Side chains at the interface of a minibinder and a GIY-YIG nuclease

The surface covered by this binder ran from a strand across neighboring helices, with methionine, leucine and phenylalanine at its center and charged residues around the rim. It belonged to a GIY-YIG nuclease family protein from the PVC group. All structures and binding effects here were computed by modelling and evaluating interfaces, and none was measured.

The target sequence was: MARVSLSESISASDPRPAAYALLSASRQYIYKGACRNLKERLRDHQAGRCPKTRHRRPLELLHFEYCRDYSEALKMETFLKSGQGRKMLKSLLSE

The 65-residue starting binder was: MRSKEEKEELQYLTNFIKPEKNKVIKEVLREAKEEGLSASQRLRIRSAIEIEFRAILDKVEELFQ

Predicted complex (target, then binder):
């Protein structure tokens, strides 16, 4: 696995909670999640330790947002999983 | 635990608040697109608005518990 890219906004030193979206290699599946440490969670996905994405690898980081705490990350994940969140995530693929 | 009437009042109040959120979202996203913000930047704006309104609604719901 080598397709989950890191952007400049993902600092190795920032352990803040986050909500995120991962794009499958087929570009037809978008996984939405929340975590307490984004870099560690992305490593778990890359290593195949996350059952829901293991068979969809390689994955690309499509979107992420750092949150003030894990409760906020969970609320953000809920928005990303909503119909409007999905629509806006899909728009990232066309722009 | 609140009465049935209080739960119905909370839902009614919540239904008045949601259109205002949608109005703010529509206007802000329109302006962001006109200013040339990317889809990623617009998503971050939308999600921030969604989170703050959810936080307000959570506090309102606490008042009816």

The binder laid its second helix along this surface. Its Leu43 and Ile51 met the hydrophobic center, while its Arg42, Glu52 and Asp58 formed salt bridges with target Glu95, Arg68 and Lys75, respectively.

The first variant changed binder Arg46 to Tyr and Ser47 to Leu, and was predicted to be beneficial. Tyrosine kept arginine's contacts with target Gln84 and Met88, lost Phe79, and hydrogen-bonded to Ser82. Leucine gave up serine's hydrogen bond to target Glu65 but packed against Glu65, Met76, Phe79 and, newly, Leu80. Better filling of the hydrophobic center may have helped, although neither substitution was tested alone. Both were carried forward in the current lead.

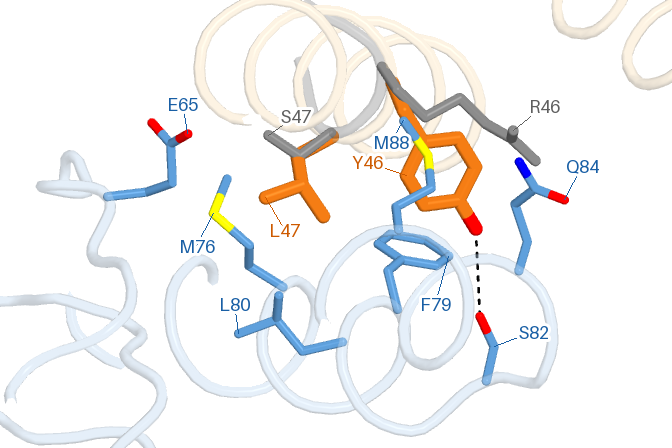
Arg46 to Tyr and Ser47 to Leu near target Met76, Leu80 and Ser82, with old side chains gray, new ones orange and target residues blue. In every panel, a dashed line is a polar contact in that particular model; the text goes by what most predictions agree on, which may be fewer bonds.

Changing Ser40 to Met and Tyr46 to Met was predicted to be strongly deleterious. No reliable binding arrangement emerged. Serine had only grazed target His63 and Leu92, whereas tyrosine had bonded to target Ser82, so losing its hydroxyl and ring was one plausible cost.

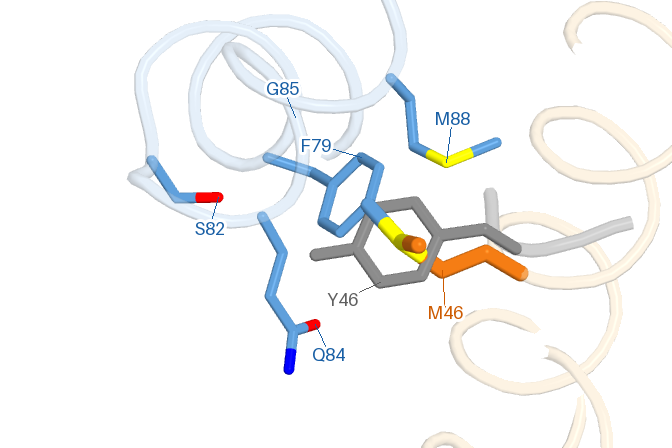
Tyr46 to Met beside target Phe79, Ser82, Gln84 and Met88.

Arg42 to Val with Glu50 to Tyr was predicted to be highly deleterious, and the binder could not be placed with confidence. Valine could not replace arginine's salt bridge to target Glu95. Whether tyrosine suited glutamate's place against target Phe79 remained unresolved.

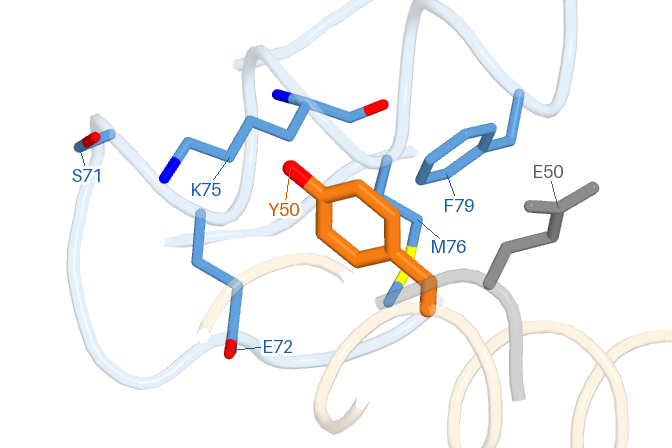
Glu50 to Tyr, overlaid on the earlier pose, near target Lys75, Met76 and Phe79.

For Leu43 to Phe and Arg44 to Tyr, the prediction was strongly deleterious, with no dependable pose. Leucine had nestled against target His63, Met88 and Leu89, where a rigid ring may have been too bulky. Tyrosine also removed the positive charge that had paired with target Glu65.

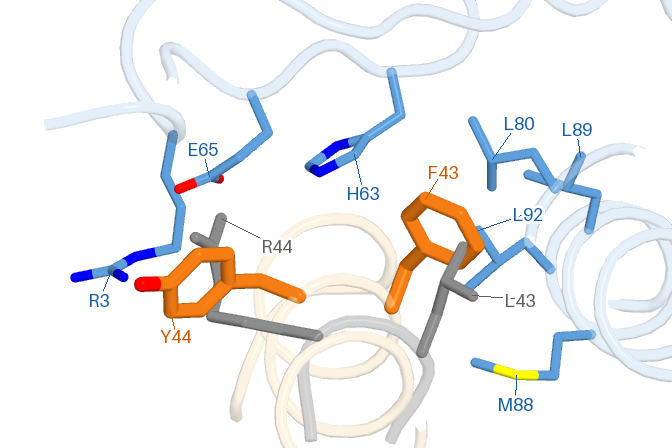
Leu43 to Phe and Arg44 to Tyr among target His63, Glu65, Met88 and Leu89.

Substituting Arg44 to Lys and Glu50 to Gln was predicted to be severely deleterious. The old residues had met target Glu65 and Phe79, respectively, and the new complex was too uncertain to interpret. Since lysine preserved charge and glutamine roughly preserved size, those contacts offered no clear explanation.

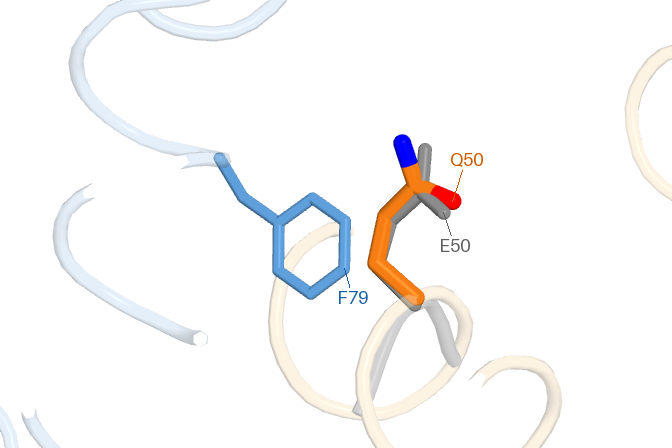
Glu50 to Gln, overlaid on the earlier pose, beside target Phe79.

Tyr46 to Lys with Leu47 to Asp was predicted to be strongly deleterious. The binder adopted a different pose, with lysine against target Phe64 and aspartate touching target Ile10 and hydrogen-bonding to Tyr66 and the Ser11 backbone. The cost of burying a carboxylate against target Met76, Phe79 and Leu80 may have disfavored the original arrangement.

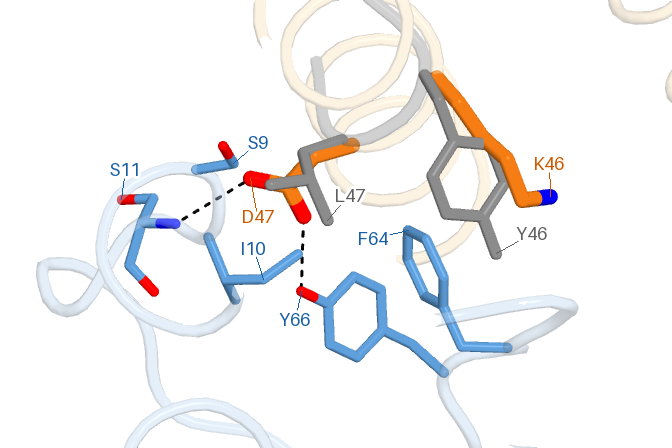
Tyr46 to Lys and Leu47 to Asp near target Ile10, Ser11, Phe64 and Tyr66, with the old binder overlaid on the new pose.

Ser40 to Arg with Arg54 to Gln was predicted to be beneficial. Where serine had scarcely reached the target, arginine hydrogen-bonded to its His63 and Leu62 backbone and lay against its Leu92. Gln54 retained contact with target Phe79 but left Lys75. Anchoring to the strand and easing repulsion near that lysine could both have contributed. The current lead now carried Arg40, Tyr46, Leu47 and Gln54.

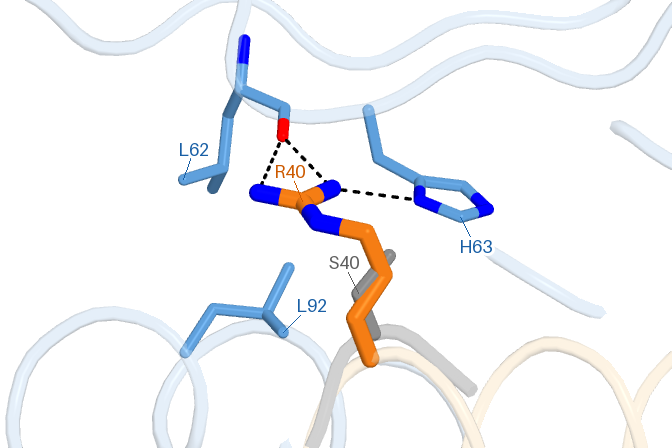
Ser40 to Arg beside target Leu62, His63 and Leu92.

The next variant, Glu50 to Arg and Asp58 to Asn, was predicted to be highly deleterious. Position 50 still rested on target Phe79, but asparagine lost the salt bridge to target Lys75, and binder Gln54 slipped off Phe79. This stretch of helix probably benefited from negative charge near the target's lysine.

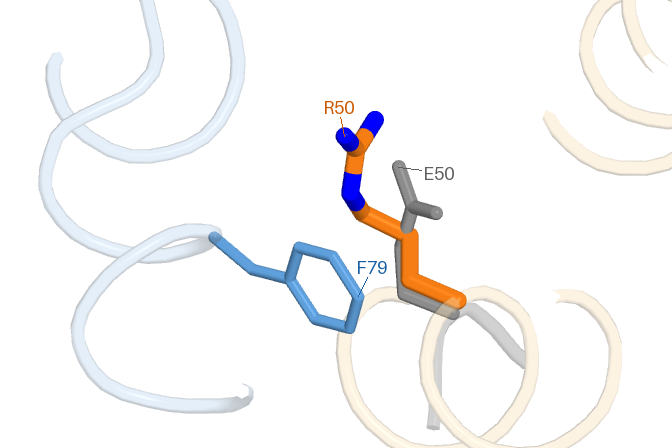
Glu50 to Arg beside target Phe79.

Changing Tyr46 to Lys and Leu47 to Ser gave a strongly deleterious prediction and no trustworthy pose. Tyrosine had bonded to target Ser82, and leucine had covered target Met76 and Leu80. A flexible charged chain and a small polar one presumably covered this patch less well.

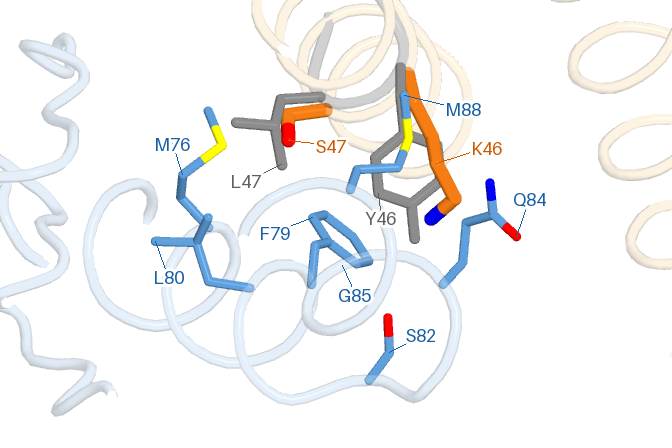
Tyr46 to Lys and Leu47 to Ser, overlaid on the earlier pose, near target Met76, Leu80 and Ser82.

Arg44 to Glu and Ile51 to Tyr were together predicted to be severely deleterious. Arginine had touched target His63, bonded to the Phe64 backbone and paired with Glu65. Glutamate made no lasting contact, plausibly because like charges repelled. Tyrosine kept isoleucine's contacts with target Glu72 and Met76 but lost Phe79.

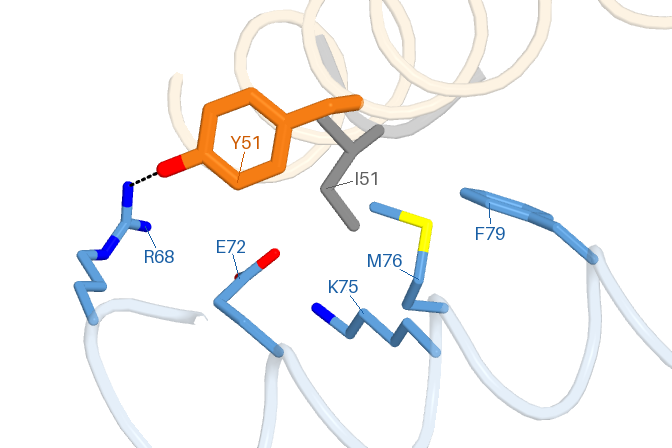
Ile51 to Tyr among target Glu72, Lys75, Met76 and Phe79.

With Arg44 to Leu and Leu47 to Asn, the prediction was strongly deleterious and the binder's placement uncertain. The pair seemed to invert the local chemistry, offering a hydrocarbon to acidic target Glu65 and a polar amide to target Met76 and Leu80.

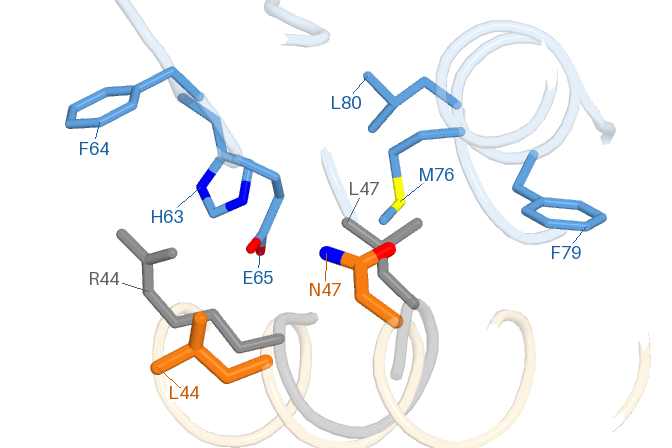
Arg44 to Leu and Leu47 to Asn, overlaid on the earlier pose, near target Glu65, Met76 and Leu80.

Ser38 to Ile with Arg40 to Phe was predicted to be highly deleterious, leaving no reliable complex. Ser38, in a binder loop, had only brushed target Glu95. Phenylalanine could not reproduce arginine's hydrogen bonds to the target strand, although the loop substitution may also have mattered.

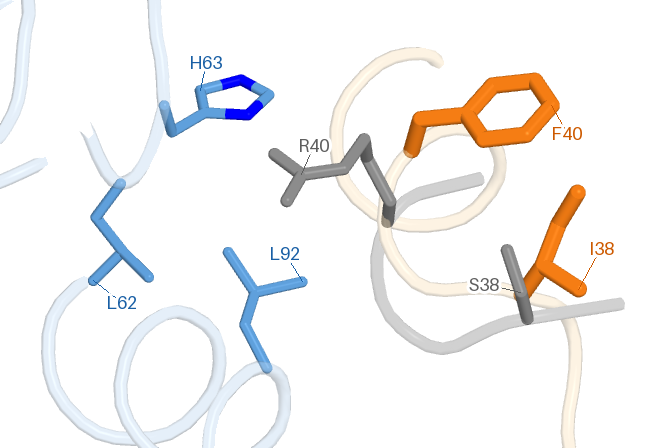
Ser38 to Ile and Arg40 to Phe, overlaid on the earlier pose, near target Leu62, His63 and Leu92.

Changing Arg40 to Leu and Arg42 to Val was predicted to be strongly deleterious. No convincing pose was found. Neither hydrocarbon could supply the former hydrogen bonds to target Leu62 and His63 or the salt bridge to Glu95, suggesting that this end of the helix relied on polar anchors.

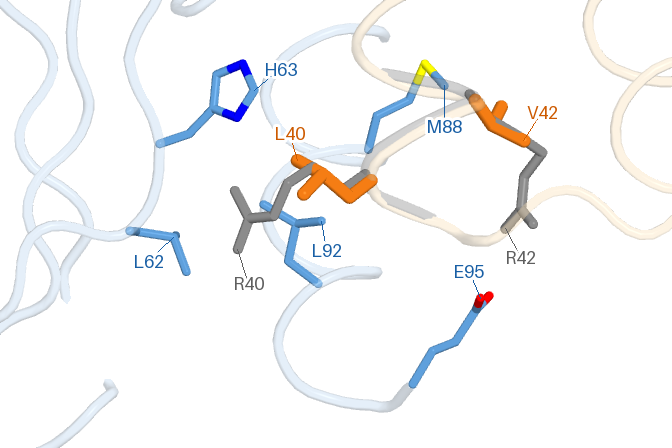
Arg40 to Leu and Arg42 to Val, overlaid on the earlier pose, near target Leu62, His63 and Glu95.

Leu47 to Ile with Ile51 to Met was predicted to be roughly neutral. Both positions kept their partners, with Ile47 adding target Phe79 and Met51 adding target Lys75. The center apparently tolerated similar hydrophobic side chains, but extra contacts brought no clear gain, and the current lead stayed unchanged.

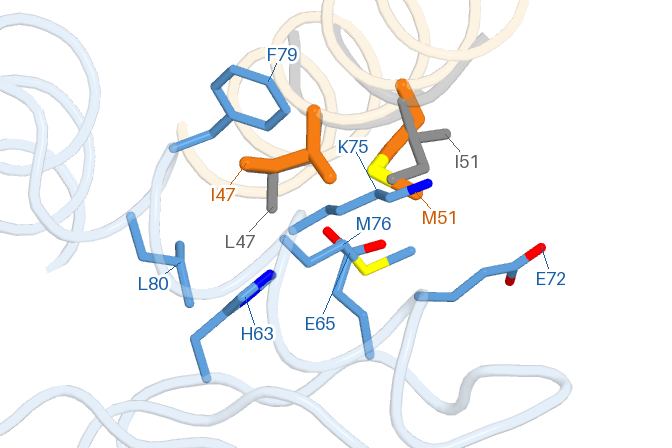
Leu47 to Ile and Ile51 to Met among target Lys75, Met76, Phe79 and Leu80.

Returning Arg40 to Ser and Leu47 to Ser was predicted to be severely deleterious, with no well-defined pose. Shorter side chains probably sacrificed the bonds to target Leu62 and His63 and the reach to Leu80. Yet the starting binder had formed a modelled interface with both serines, so this explanation was incomplete.

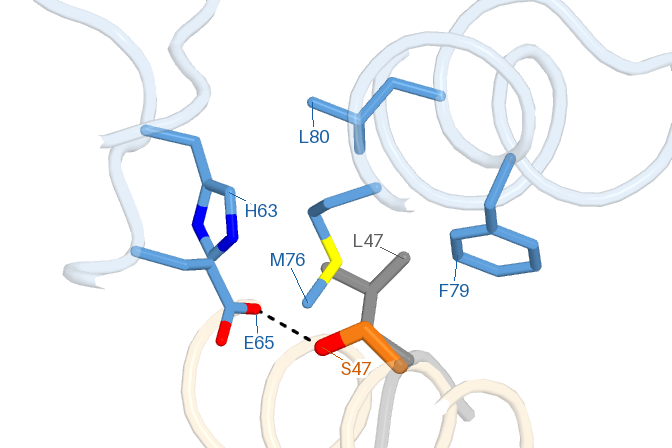
Leu47 to Ser near target Glu65, Met76, Phe79 and Leu80.

For Glu50 to Trp and Ile51 to Glu, the prediction was strongly deleterious. Tryptophan extended the contact with target Phe79 to Lys75 and Met76. However, Glu51 lost isoleucine's packing and brought negative charge close to target Glu72, while binder Tyr46 lost its bond to target Ser82. These costs likely outweighed anything the larger ring offered.

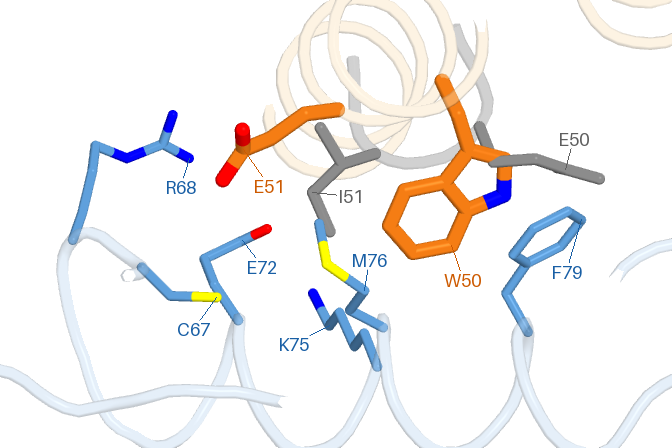
Glu50 to Trp and Ile51 to Glu among target Glu72, Lys75, Met76 and Phe79.

Ala39 to Leu with Leu47 to Ile was predicted to be highly deleterious, and no credible pose emerged. Alanine had sat against target Ser91, Leu92 and Glu95. Because Ile47 had been tolerated alongside Met51, crowding at position 39 was the likelier cause, though it was not isolated.

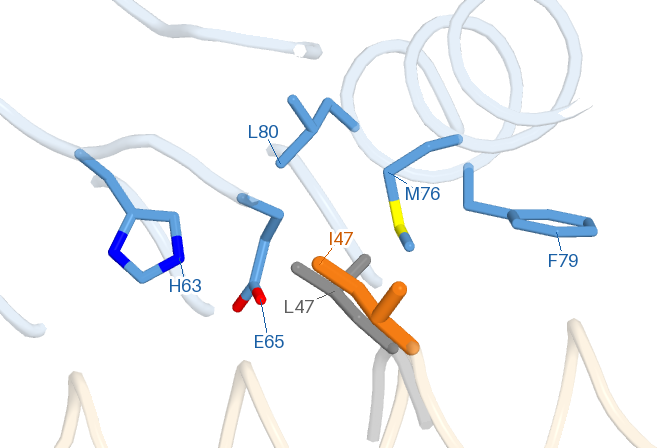
Leu47 to Ile, overlaid on the earlier pose, near target Glu65, Met76, Phe79 and Leu80.

The best design overall combined Ser40 to Arg, Arg46 to Tyr, Ser47 to Leu and Arg54 to Gln. It was predicted to improve on the start, and its interface was modelled with confidence.

Its sequence was: MRSKEEKEELQYLTNFIKPEKNKVIKEVLREAKEEGLSARQRLRIYLAIEIEFQAILDKVEELFQ

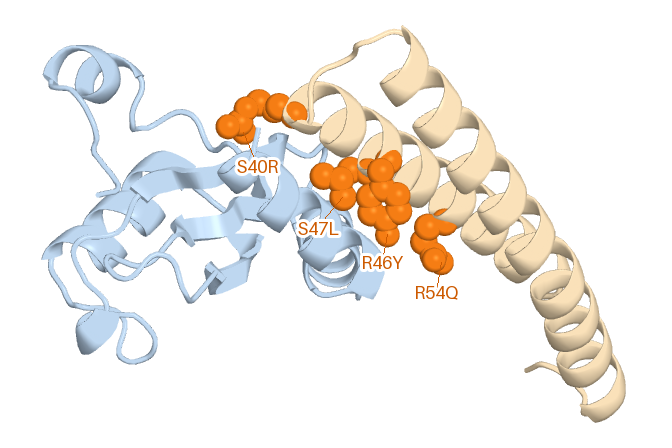
The final complex, with the target pale blue, the binder pale orange and side chains that differ from the start as orange spheres.

For this target, the predictions favored a helix with a hydrophobic middle and polar anchors. Medium-sized nonpolar side chains at binder positions 43, 47 and 51 covered target Met76, Phe79, Leu80 and Leu89, while binder Tyr46 combined packing with a hydrogen bond to target Ser82. Binder Arg40 and Arg44 engaged the target strand, and binder Arg42, Glu52 and Asp58 met opposite charges on the rim. The preferred binder also had a small Ala39, with Glu50 and Gln54 beside target Phe79.

Because substitutions came in pairs, these preferences remained inferences. Taken together, the predictions favored keeping the arginine anchors and avoiding charged or polar residues at binder positions 47 and 51, added bulk at 39 and 43, and like charges facing target Glu65, Glu72 or Lys75.